The starting design is an 86-residue helical minibinder that rests its first, second and fourth helices against a CoA-binding domain protein from Synergistota.

Target: MNMEEIIESYVCRPCKVAVIGASQKQDRPVFGVMEYLKGQNFDLYPVNPSIAGEEVLGFLCYSSLSEVPENVDVVCLFVSPRHQEPILEEIRKLPYKPVVWMQPGAENDEAERKLTEEGYTVVKGACIMMTHQVYCAGD

Starting design: MSRQERLEKIRKEFKKLLKNSGMSAAYRYMLAEYFPLLMEKTKSEEALEKAEKIAKEFIPKLKKGEPLSLSDWKRLLKVMNELAKQ

Folding the sequences together gives this model.
Amino acid sequence: MNMEEIIESYVCRPCKVAVIGASQKQDRPVFGVMEYLKGQNFDLYPVNPSIAGEEVLGFLCYSSLSEVPENVDVVCLFVSPRHQEPILEEIRKLPYKPVVWMQPGAENDEAERKLTEEGYTVVKGACIMMTHQVYCAGD
Amino acid sequence: MSRQERLEKIRKEFKKLLKNSGMSAAYRYMLAEYFPLLMEKTKSEEALEKAEKIAKEFIPKLKKGEPLSLSDWKRLLKVMNELAKQ
């Protein structure tokens, strides 16, 4: 699947997105991205141990990806590379292979290379919200 | 050129860059061209002044392909998200 097909399937069509590093703070970029995606009818699964059990924009926040009760289409990483090892291990333990989307500032070239060799689709270097606004808007 | 025509031009060029040069190049182009469109929508003088400072700092870096730190990305995206809420 090429990158254009990935964007059309997983960004231009609402899907299930785990948001790794979700925040309740309205001035954080992740909050604005979640608010936008909610408005585009995405189903969001916030993941952040620090606020697990609370809600973000009406979505229950989970302590870990493994506690999310559904298969997700996209795992969207907002955490920096040095904090990614636990979530990358959880992704590998899933019985399915979601798209791994590394937001700007969360790009991890080594993880991308390894995940790609393992058969994952990895996106880096782009914000999912901005991609939707420009590529998908007006369709 | 109207706002809609400018957005369509950005979308077409984004698609070309995505195919020919990869996501990072396409996204950097998109940010550099889309940010001014967002600034045109803002009604707040304070938001516009903040956005102009951010645009002046980051648009040249985006066009050059200069790597941005996590802190830089957070600052850039925070301002863009605030503008997009208009």

On the binder's first helix, R11, F14 and K15 gather around target Y135, while L18 lies against target M3 and E4. The second helix runs from target W101 and A126 to M130 and V134. The fourth covers target P104 and G105 and forms a salt bridge from its K85 to target E35. Nothing here has been assayed: the structures and all effects on binding are computed predictions.

The bottom line on Y34->F is that predicted binding is essentially unaffected. On the binder's second helix, Y34 packs against target M130, Q133 and V134, whereas phenylalanine keeps only M130. The hydroxyl seems to add little at this stage, and the starting design remains the best so far.

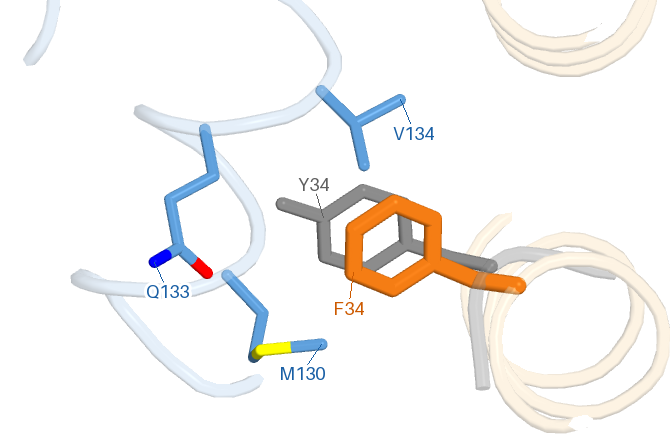
Y34->F beside target M130, Q133 and V134, with the old side chain gray, the new one orange and the target's residues blue. Only one of the repeated predictions is pictured each time, with dashes for its possible hydrogen bonds; the description keeps to bonds found in a majority of the models.

With Y27->F, also on the second helix, the binder's modelled hold on the target is tighter. Both rings lie against target G125, A126, C127 and M130, but the tyrosine's hydrogen bond to the C127 backbone is gone. A partly buried hydroxyl can cost more in lost contact with water than its hydrogen bond repays, which may be the case here. The mutation is carried forward.

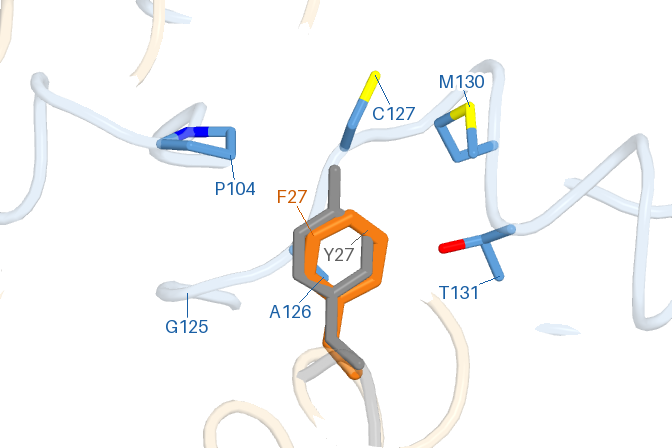
Y27->F with target G125, A126, C127 and M130.

Prediction places K15->D far below the best design so far. This first-helix lysine packs against target E4 and Y135 and forms a salt bridge with E4. With aspartate, the binder has no reliable modelled position. A short, negative side chain probably both forfeits the packing and repels the glutamate.

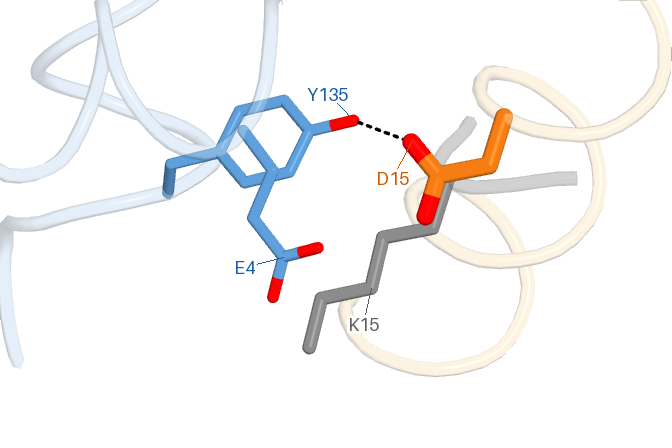
K15->D near target E4 and Y135.

In the L18->Y variant, predicted recognition of the target is poorer. The first-helix leucine touches target M3 and E4, but tyrosine retains only M3. Despite some new contacts elsewhere, binder F14 and M23 both lose target I7, suggesting that the larger ring disturbs the fit along this target helix. Leucine stays.

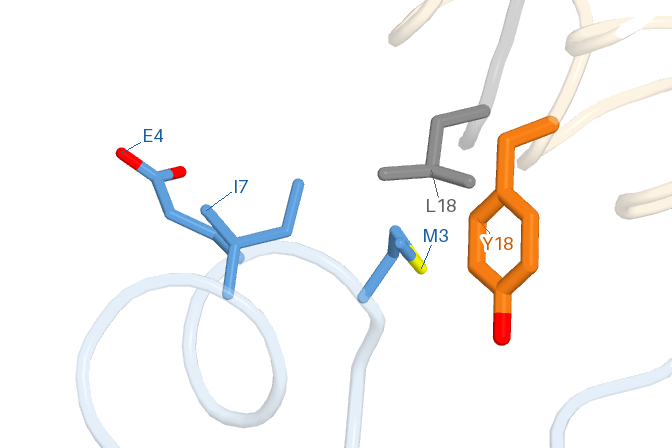
L18->Y near target M3, E4 and I7.

For L70->F, the computed result is improved binding. From the binder's fourth helix, leucine reaches only target G105, while phenylalanine also spreads over F78, V79 and S80. Binder F27 picks up target P104, and binder W73 picks up G105. The broad ring appears to bridge neighboring target loops, and this variant becomes the best design so far.

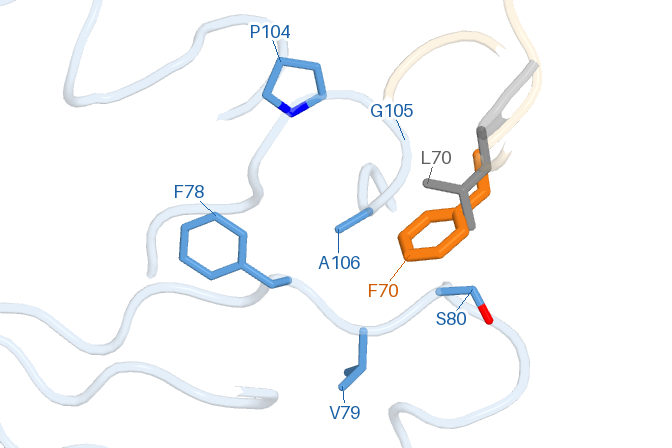
L70->F among target F78, V79, S80 and G105.

Restoring the hydroxyl with F27->Y loosens the predicted hold. Either ring packs against target P104, G125, A126, C127 and M130, and this time tyrosine makes no hydrogen bond. Together with the earlier swap in the opposite direction, this suggests that the site prefers a wholly nonpolar ring. Phenylalanine is retained.

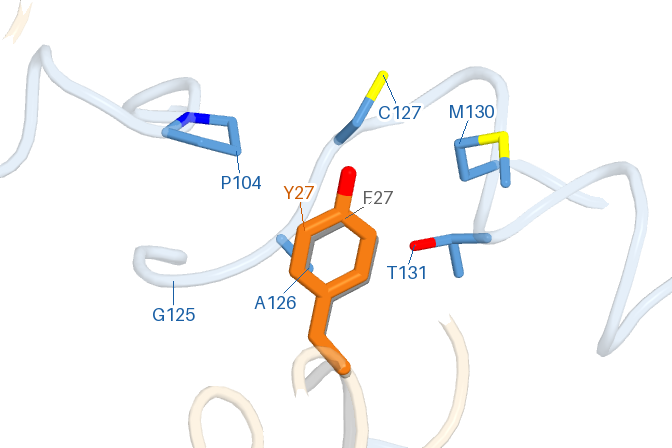
F27->Y with target P104, G125, A126, C127 and M130.

R11->Y ranks far below the best design so far in predicted binding. In that design, the first-helix arginine packs against target V134 and A137 and hydrogen bonds to the backbone of both. Tyrosine instead touches target Y135 and hydrogen bonds to D139. These contacts seem a poor exchange for a long, flexible donor that can reach exposed backbone oxygens at the end of a target helix.

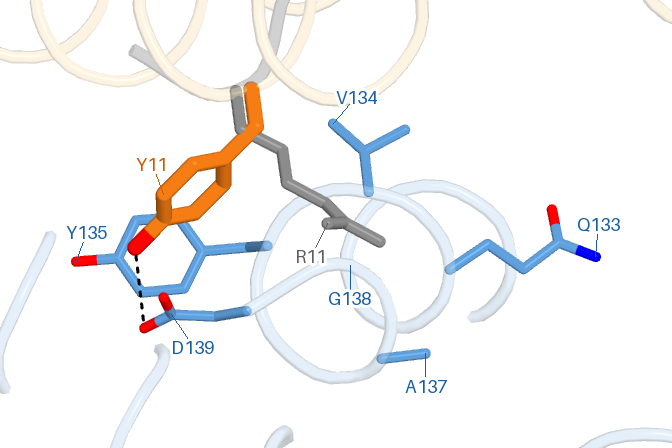
R11->Y near target V134, Y135, A137 and D139.

In the M23->A variant, modelled recognition is far better. The second-helix methionine contacts target M3, I7, W101, V123 and A126, whereas alanine only grazes M3. Around it the interface rearranges: binder F27 leaves target P104 and G125 and now lies against M3, I7, V123 and A126, much of the methionine's former surface. Binder F14 regains target I7, and binder R3 forms a salt bridge with target D139. The methionine, for all its contacts, may have been obstructing a better fit. This is now the best design so far.

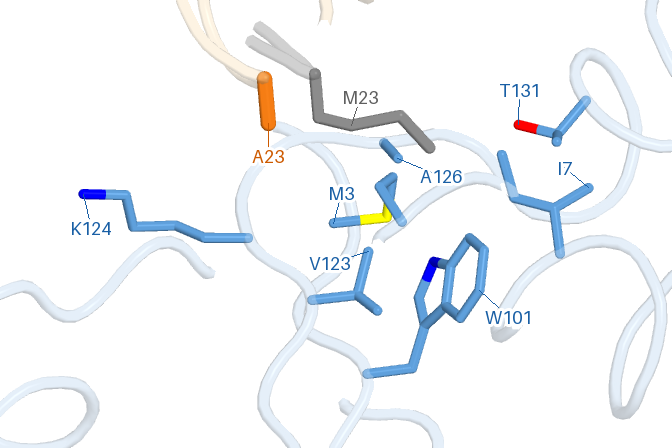
M23->A with target M3, I7, W101, V123 and A126.

L7->F leaves predicted binding about where it was. On the binder's first helix, leucine touches target D139, and phenylalanine extends to V134 and G138 as well. Binder I10, however, loses target V134, and binder R11 loses Y135. Gains and losses appear to cancel, and leucine is kept.

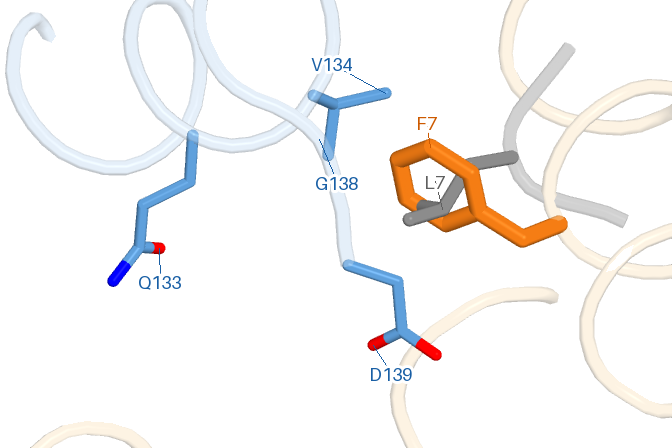
L7->F beside target V134, G138 and D139.

With W73->F, the expected hold is far looser. The fourth-helix tryptophan lies over target P104 and G105, and the phenylalanine variant finds no dependable placement. Proline and glycine offer a shallow surface well suited to a wide, flat ring system, and the smaller ring probably covers too little of it.

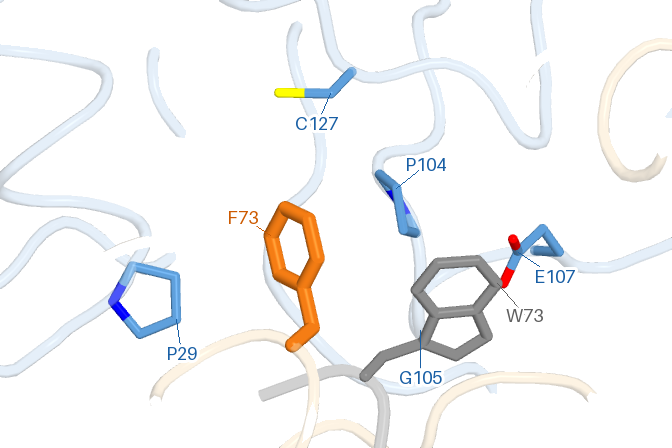
W73->F near target P104 and G105.

The calculation puts A23->G far below the best design so far. Alanine makes only glancing contact with target M3, yet with glycine no trustworthy binding arrangement emerges. So faint a contact hardly explains the loss. Glycine's flexibility may instead destabilize the binder's second helix, which alanine would support.

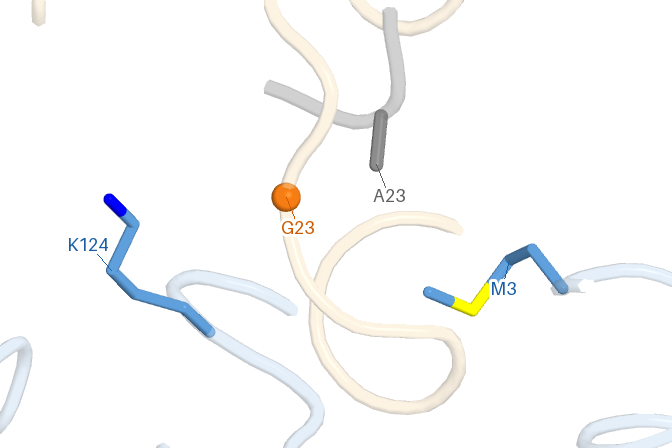
A23->G laid onto the earlier design's pose, near target M3 and K124.

In the F27->R variant, predicted recognition is far poorer. The phenylalanine sits against target M3, I7, V123 and A126, all nonpolar, and with arginine the model cannot place the binder with confidence. Burying a charge in such surroundings is likely to be costly, in keeping with the milder penalty for tyrosine here.

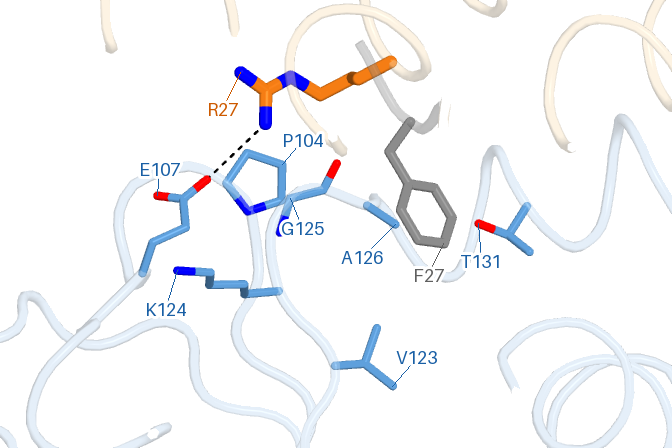
F27->R near target V123, K124, G125 and A126.

The verdict on Y34->W is much poorer predicted binding. In the best design so far, Y34 packs against target M130, Q133, V134 and D139 and now hydrogen bonds to D139. Tryptophan keeps the rest but loses D139, and the salt bridge from binder R3 to that residue also disappears. Since phenylalanine was tolerated before Y34 had this bond, the damage may come from excess bulk, the missing hydroxyl or both.

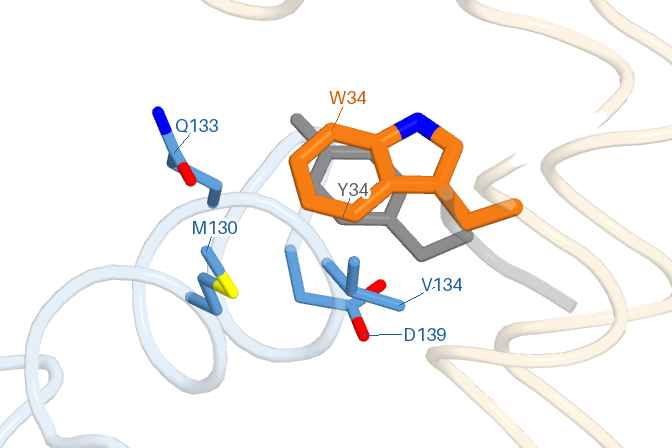
Y34->W with target M130, Q133, V134 and D139.

L7->I makes the modelled hold far looser. Binder L7 rests against target D139, but isoleucine has no lasting contact with the target. Along the same helix, binder R3, I10 and R11 lose their contacts with target D139, V134 and Y135, respectively. Leucine and phenylalanine both serve here, so the trouble may be isoleucine's branch next to the backbone, which changes its reach and suits a helix less well.

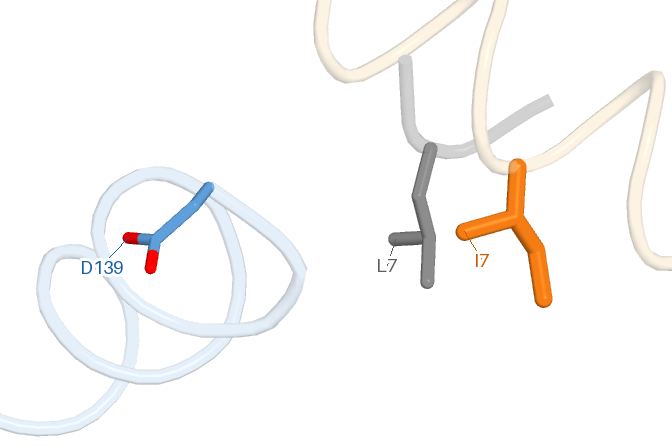
L7->I beside target D139.

R11->Y, now made in the design carrying A23, again falls far below the best design so far in predicted binding. Arginine here hydrogen bonds to the backbone of target V134 and packs against V134 and Y135. With tyrosine, the complex has no convincing modelled arrangement. The backbone bond is common to both designs, which strengthens the inference that it matters.

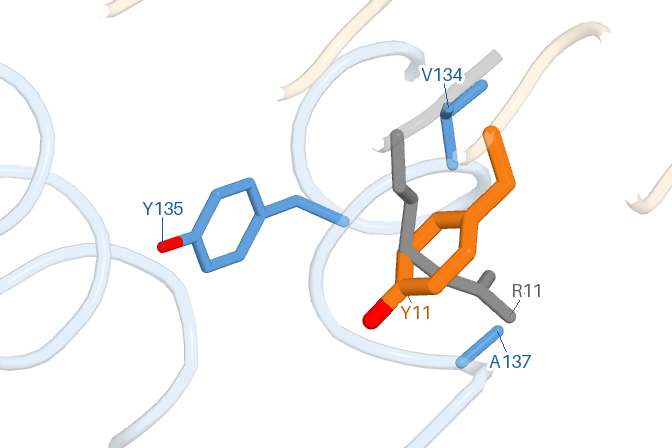
R11->Y near target V134, Y135 and A137.

In the A84->D variant, computed recognition is much poorer. On the fourth helix, alanine just brushes target M129 and Q133. Aspartate gains a hydrogen bond to Q133, but binder R3 and Y34 both lose hold of target D139. The added negative charge may repel that aspartate or crowd a spot suited to a small side chain.

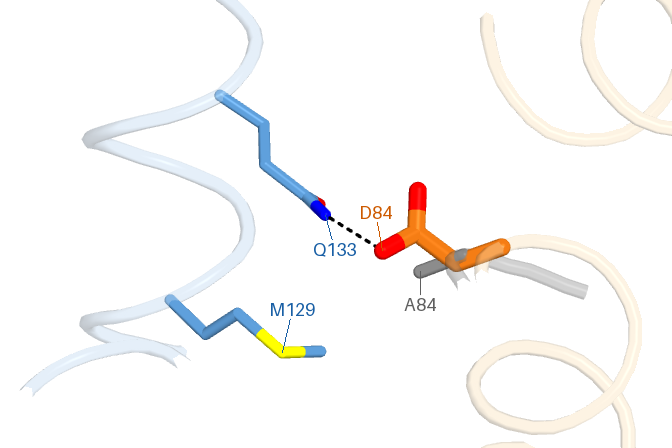
A84->D beside target M129 and Q133.

A23->L results in poorer predicted binding. Where alanine grazes target M3, leucine packs against M3, W101 and A126, and the binder shifts on the target. Binder R3 loses its salt bridge to target D139, and binder I10 and R11 give up contacts with target V134 and Y135. Like methionine, leucine seems to gain local packing at the expense of the overall fit, so alanine stays.

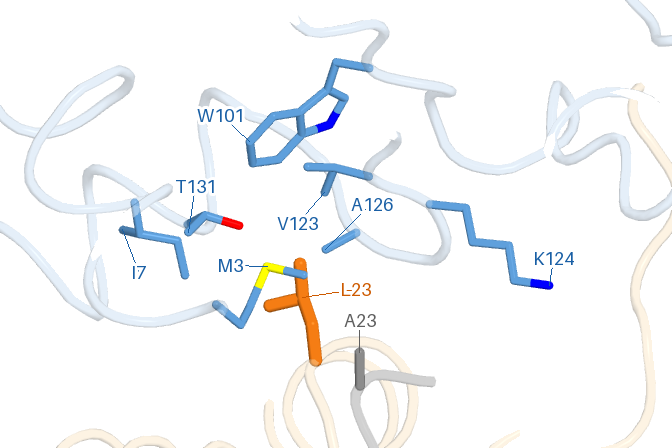
A23->L with target M3, W101 and A126.

The best design overall carries M23->A/Y27->F/L70->F. It is predicted to bind far better than the starting design, and its interface is modelled with confidence.

Final design: MSRQERLEKIRKEFKKLLKNSGASAAFRYMLAEYFPLLMEKTKSEEALEKAEKIAKEFIPKLKKGEPLSFSDWKRLLKVMNELAKQ

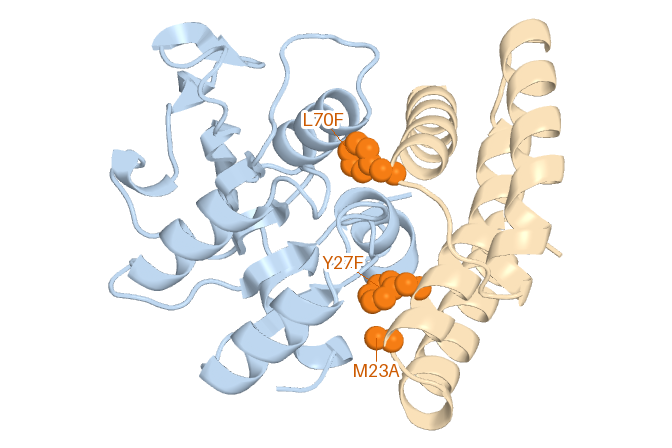
The whole final complex, with the target pale blue, the binder pale orange and the side chains changed by M23->A/Y27->F/L70->F as orange spheres.

Against this target, the predictions favor a nonpolar center with room to seat an aromatic ring. Binder position 27 does best as phenylalanine, facing target M3, I7, V123 and A126, with neither hydroxyl nor charge. Position 23 does best as alanine, apparently small enough to make way while still supporting the helix. Over the target's loops, broad aromatics are preferred: phenylalanine at binder position 70, against S80 and G105, and tryptophan at 73, against P104 and G105. Binder F14, M30, L31, L77 and M80 supply further nonpolar packing, though their individual contributions are untested.

Around that center, the predictions favor arginine at binder position 11 for the backbone of target V134, lysine at 15 beside target E4, and leucine over tyrosine at 18. Position 7 accepts leucine or phenylalanine, and tyrosine at 34 joins binder R3 in holding target D139. They disfavor aspartate at binder positions 15 and 84, isoleucine at 7, tryptophan at 34, and glycine or a long side chain at 23. Above all, they favor side chains that let the helices settle onto the target together, even when an alternative makes more contacts of its own.